User: The target is a DUF779 domain-containing protein from an unclassified Campylobacter.

Target sequence: MLKASKNALDLIEKLKALYPNFIIYVSGGCCDGSALMVYDDFKLGENDYKLGEIENIGIFVHIKHYKAYLEGKNLELDATRGRGSEFSLDYELNEHFLLHSELCEI

Starting binder: HLKKKFLKRNRKLAYEIAREYAKKKGVDVNSFDYDEILKFMEEEGYLKEFESEQEIEQAVLAVRYFLFKQ

Folding the sequences together gives this model.
Amino acid sequence: MLKASKNALDLIEKLKALYPNFIIYVSGGCCDGSALMVYDDFKLGENDYKLGEIENIGIFVHIKHYKAYLEGKNLELDATRGRGSEFSLDYELNEHFLLHSELCEI
Amino acid sequence: HLKKKFLKRNRKLAYEIAREYAKKKGVDVNSFDYDEILKFMEEEGYLKEFESEQEIEQAVLAVRYFLFKQ
């Protein structure tokens, strides 16, 4: 189950103004190593698992990471002030996404 | 100031890696594999340009993004 905080909904609206077709991708690892990446017009393949959809924005993760760390968890998409990943399109907005789970926050 | 320099360099580097990957390996829909991109980055000496395993994992995803942005 995936839900979103008000902070995440607000950031999604800001990003839609810049990238109408963006997605969110949970990068690598568990907990402290993961970042939520924003990319526009991202081509998806068979190993990209869809965690859910918030305001028509898909949230994805590699299927192996899903099965290892996220499957069966209650998940919340959140957002906060501050820069996230340097590789993500949202870096310059000084806001970034977080993923909360039973195991850890990301 | 360091963050801005790394952002510009790191994004440009990810784009350059994607270009070299496409040139040398081609782009195959079955080559979305994290390990294939990581192996290429290791073989070509790009891993030393990043500060952590986490940064490398993020860079792999960025390289994939640029491979298919074309």

All structures and binding effects here are computed, not measured.

Round one changes the binder's F6R. Is it predicted to become less sticky toward the target?

Model: Yes, far less sticky. F6, in helix 1, only grazes target E86, and the variant has no reliable pose. So faint a contact doesn't explain the drop. The starting design remains the baseline.

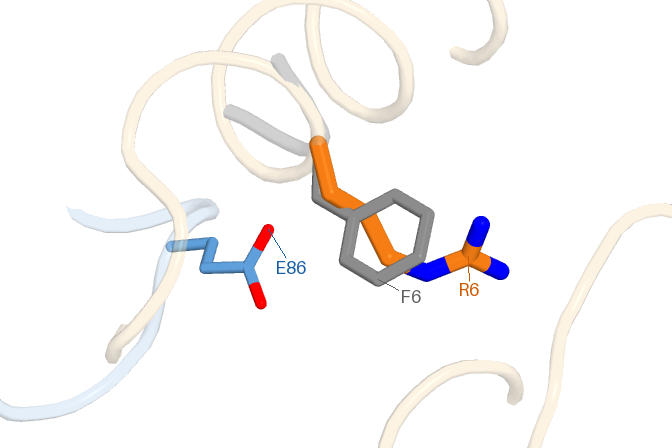
F6R overlaid on the baseline pose near target E86, with the old side chain gray, the new one orange and target residues blue. Only one of the repeated predictions is pictured each time, with dashes for its possible hydrogen bonds; a bond that most other predictions lack is treated as absent in the text.

User: Label N10F as a predicted gain, loss or neutral for binding.

Model: A large loss. N10, in helix 2, hydrogen-bonds to target E86 and rests against F87. Phenylalanine cannot make that bond and needs more room, which may be why no dependable pose emerges.

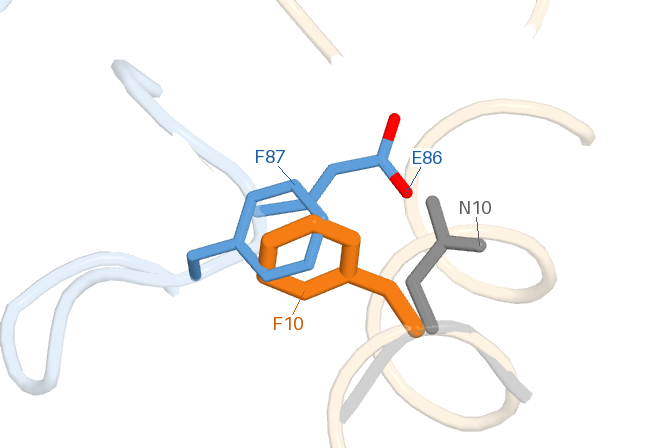
N10F overlaid on the baseline pose beside target E86 and F87.

User: Does R64P give the target a stronger predicted partner?

Model: No, a far weaker one. From helix 4, R64 lies against target F42, hydrogen-bonds to the K43 backbone and forms a salt bridge with D48. Proline offers neither reach nor charge and tends to break helices. The variant's placement is uncertain.

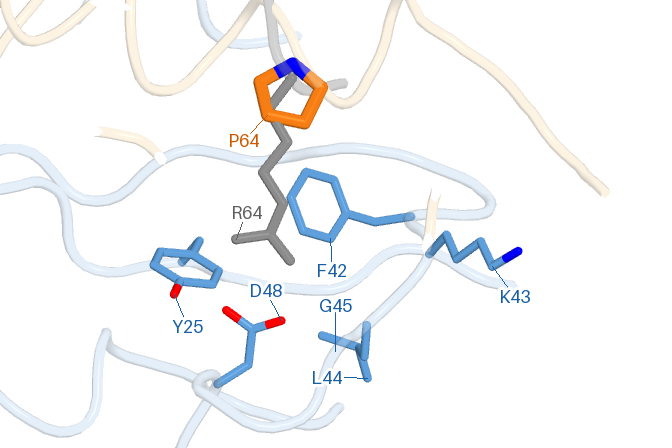
R64P overlaid on the baseline pose near target F42, K43 and D48.

User: With A14F, F50I and R64F together, how does modelled binding compare with the baseline?

Model: It is far worse, with no trustworthy pose. A14 in helix 2 and F50 in a loop both touch target F87, so reshaping them could spoil that fit. Phenylalanine at 64 also cannot pair with target D48. This round cannot separate those effects.

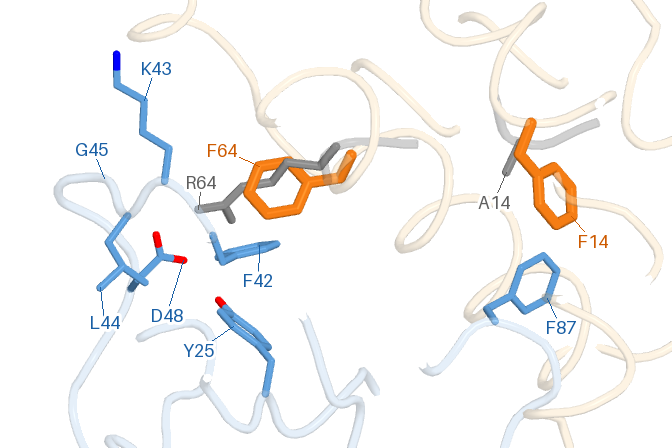
R64F and A14F overlaid on the baseline pose, with target F42, D48 and F87.

User: Do L7S, V29Y and R64W make the binder less sticky in the predictions?

Model: Yes, much less, and its position is unresolved. Serine shortens L7, which meets target E86 and Y91 from helix 1, while loop residue V29 only brushes target K43. Every replacement of R64 so far removes its charge and fares badly, suggesting the salt bridge matters, though here the other changes could contribute.

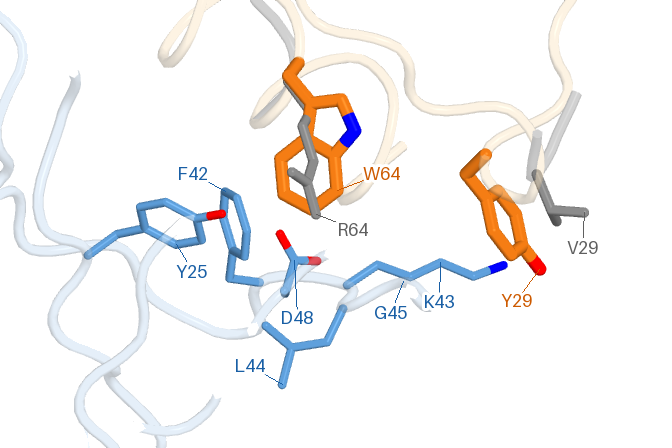
R64W and V29Y overlaid on the baseline pose near target F42, K43 and D48.

User: Are E57A, L61M and F68N, all in helix 4, a predicted gain, loss or neutral?

Model: A loss. Position 57 stays at the margin, and M61 keeps the leucine's contacts with target Y25, S27 and Y39. N68 still meets target K43, adding hydrogen bonds to it and contact with F42. However, binder R64 loses its bond to the K43 backbone, while F32 and A59 leave target K43 and F87. Those losses may outweigh the additions.

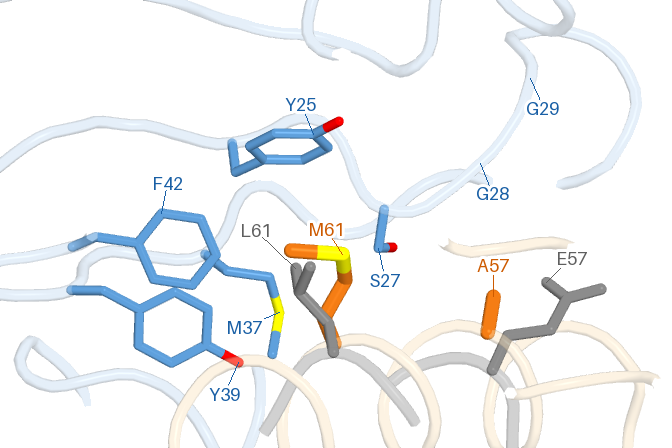
L61M and E57A beside target Y25, S27, G28 and Y39.

User: Is F50I alone expected to make a stronger partner?

Model: No, a far weaker one, without a credible pose. F50 sits against target F87, and isoleucine, though hydrophobic, apparently cannot replace its broad ring. This change alone could have been enough to cause round four's drop.

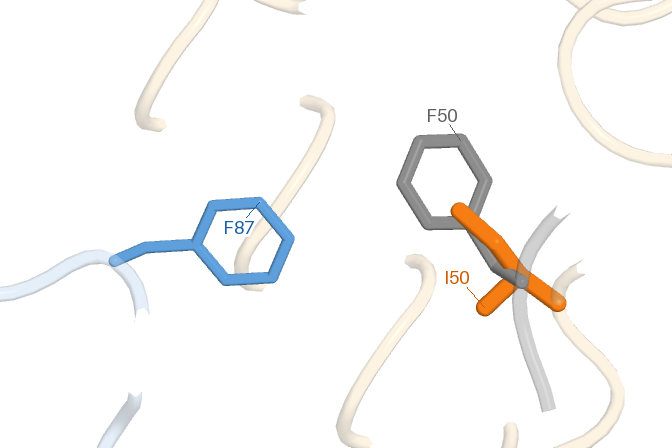
F50I overlaid on the baseline pose beside target F87.

User: Following L61W, how does predicted binding compare?

Model: It is far worse. L61 nestles against Y25, S27 and Y39 on the target's strands. Methionine kept those contacts, but tryptophan yields no settled pose, so it is probably too bulky.

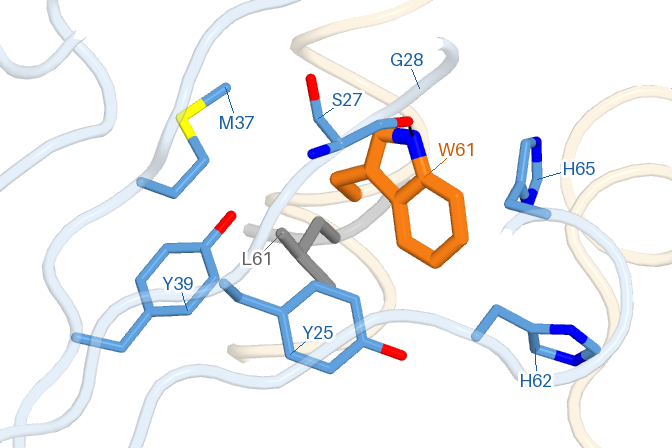
L61W among target Y25, S27, M37 and Y39.

User: Does E57Y leave the modelled binder less sticky?

Model: Yes, less sticky, with an uncertain pose. E57 only skims target G28 and G29. A rigid ring might crowd that backbone, but the contacts don't establish a cause.

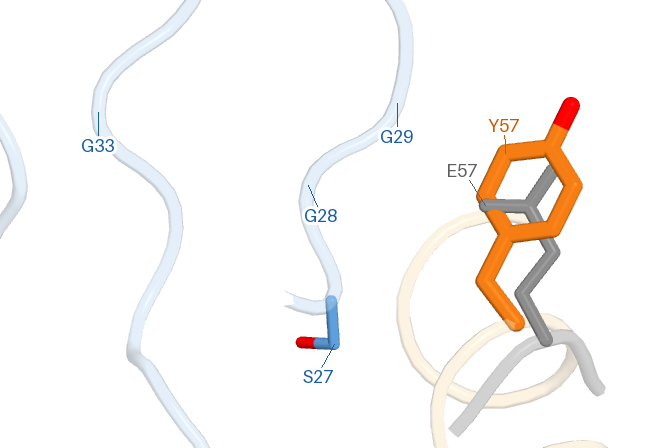
E57Y near target S27, G28 and G29.

User: How would you label the predicted effect of K3I, Q58Y and A59V?

Model: A large loss, with no convincing pose. K3, in helix 1, has no lasting target contact. In helix 4, Q58 fits against target A35, M37 and F87 and hydrogen-bonds to S85, while A59 also touches F87. Enlarging both may overfill the site, although no single change can be blamed.

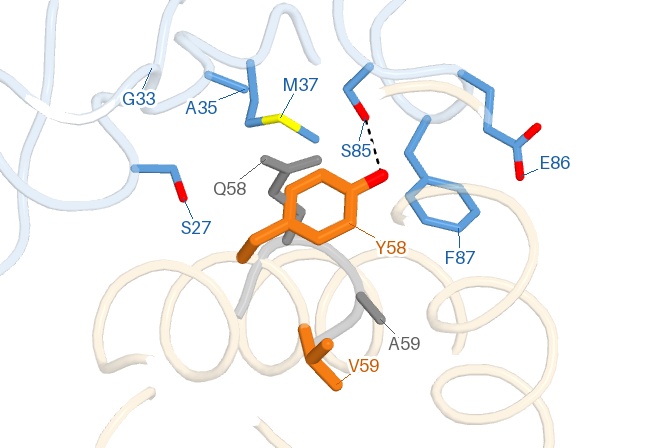
Q58Y and A59V near target A35, M37, S85 and F87.

User: Does E55K offer the target a stronger predicted partner?

Model: Yes, a stronger one. E55, in helix 4, touches target F87 but puts a negative charge near target E86. K55 lies against E86 and forms a salt bridge with it. Relieving that repulsion probably helps, even though binder E51 now approaches E86. This variant becomes the baseline.

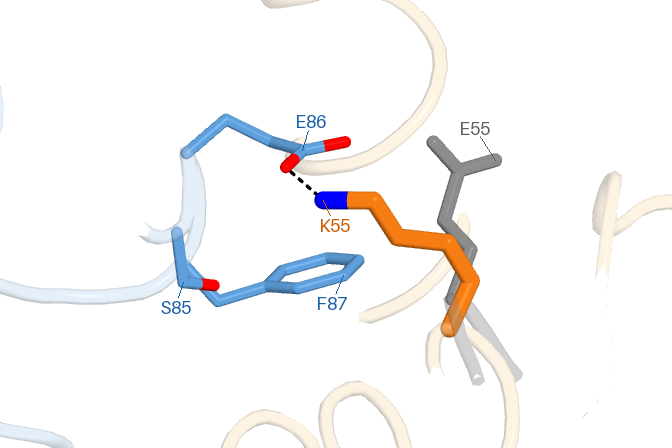
E55K beside target S85, E86 and F87.

User: After K8T, V29E and D33E, all in loops, how does computed binding compare with the baseline?

Model: It is far better. K8 had no persistent contact, whereas T8 touches and hydrogen-bonds to target E86. E33 keeps the aspartate's bond to target N47 and, being longer, also reaches G45 and bonds to the E46 backbone. Position 29 stays uninvolved. Elsewhere, binder L7, R11 and F32 gain contacts with target E92, S88 and K43, respectively. The added hydrogen bonds plausibly help, but the credit belongs to the set, and all three changes join the baseline.

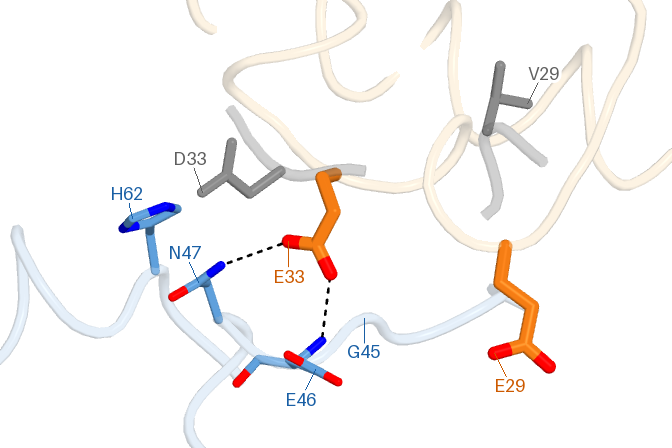
D33E and V29E, with target G45, E46 and N47.

User: Is Y65K predicted to reduce stickiness?

Model: Yes, greatly. Y65, in helix 4, lies against target Y39, D40 and F42 and hydrogen-bonds to D40. K65 still reaches Y39 and F42, bonds to the D40 backbone and adds a salt bridge with D40. A thin, flexible chain probably fills this aromatic patch less well than a ring. Binder L7, R11 and A14 also lose contacts.

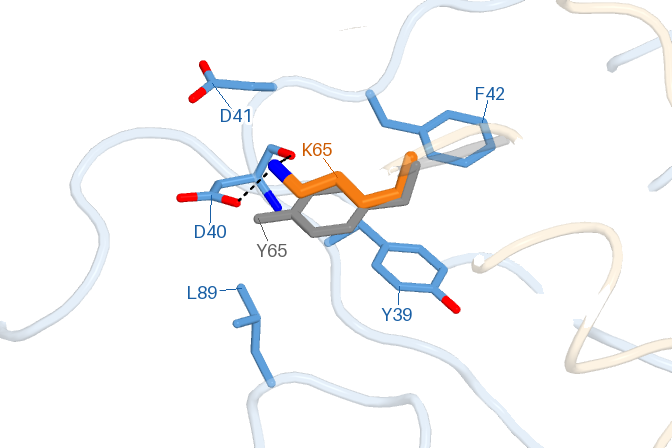
Y65K beside target Y39, D40 and F42.

User: Is K55I a gain, loss or neutral in the predictions?

Model: Neutral, so the baseline keeps K55. Isoleucine trades the salt bridge with target E86 for packing against F87. Binder F50 loses its F87 contact, and E51 no longer sits near E86. Since both lysine and isoleucine serve, the earlier gain may owe most to removing the negative charge.

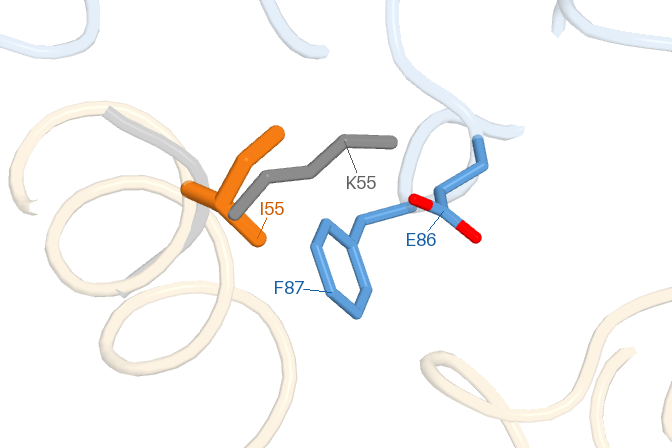
K55I beside target E86 and F87.

User: Would F32I, D35N and A62V be expected to give a stronger partner?

Model: No, a weaker one. In its loop, I32 retains contact with target K43 and adds L44. D35, in helix 3, only grazed target K64, and N35 has no stable contact. V62, in helix 4, keeps target F87 and adds Y39. Yet binder L7, A14 and E33 lose packing against target E92, F87 and G45, hinting at a shifted fit whose source isn't isolated.

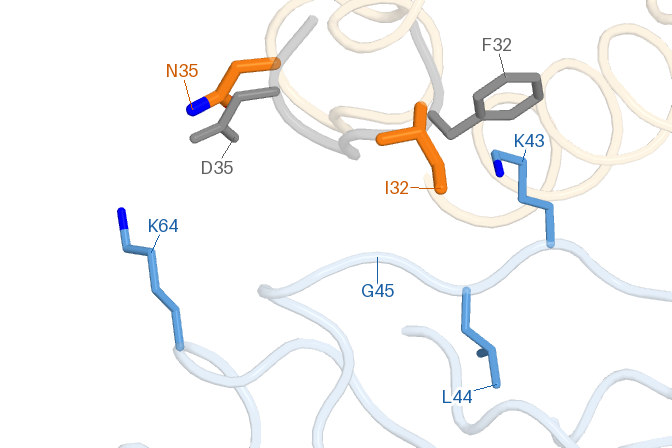
F32I and D35N, with target K43, L44 and K64.

User: With E57K, A62L and K69I, how does predicted binding compare?

Model: It is comparable, so the baseline stands. K57 reaches target H65, where glutamate only brushed S27 and G28. L62 stays on target F87, and its backbone hydrogen-bonds to Y39. I69 gives up the lysine's salt bridge from helix 4 to target D40. Gains and losses may cancel.

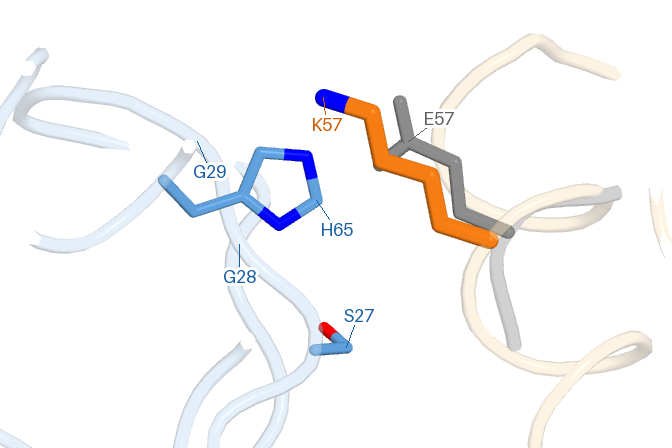
E57K near target S27, G28 and H65.

User: Which design is best overall, and what does this target want?

Model: The best carries K8T, V29E, D33E and E55K. It is predicted to bind far better than the start, with a confidently modelled interface.

Final binder: HLKKKFLTRNRKLAYEIAREYAKKKGVDENSFEYDEILKFMEEEGYLKEFESEQKIEQAVLAVRYFLFKQ

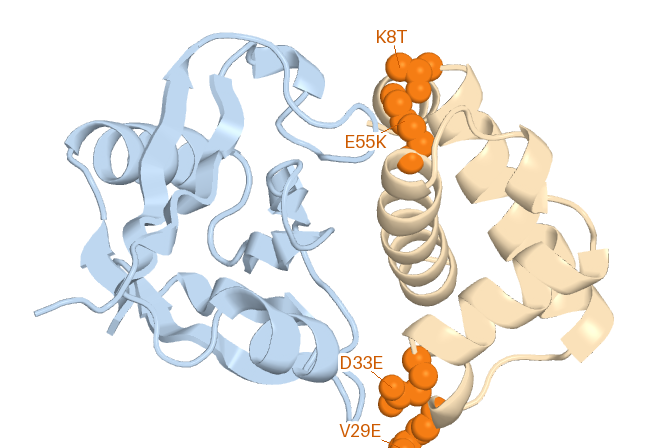
The final complex, with the target pale blue, the binder pale orange and changed side chains as orange spheres.

The predictions favor a close fit around target F87, made by the binder's aromatic F50, small A14 and A59, polar N10 and Q58, and A62, where leucine seems tolerated. Near target E86, they favor hydrogen-bonding side chains such as T8 and N10, and lysine or isoleucine at binder position 55.

Along helix 4, they favor a medium-sized hydrophobic residue at 61 against target Y25 and S27, arginine at 64 for target D48 and the K43 backbone, and tyrosine at 65 against target Y39, D40 and F42. Binder E33, part of the most helpful set, extends the interface along the target's G45 to N47 loop.

They disfavor a negative charge at binder position 55, large rings at 10, 57 or 61, replacing R64, and giving up the rings of F50 or Y65, even for a new salt bridge at 65.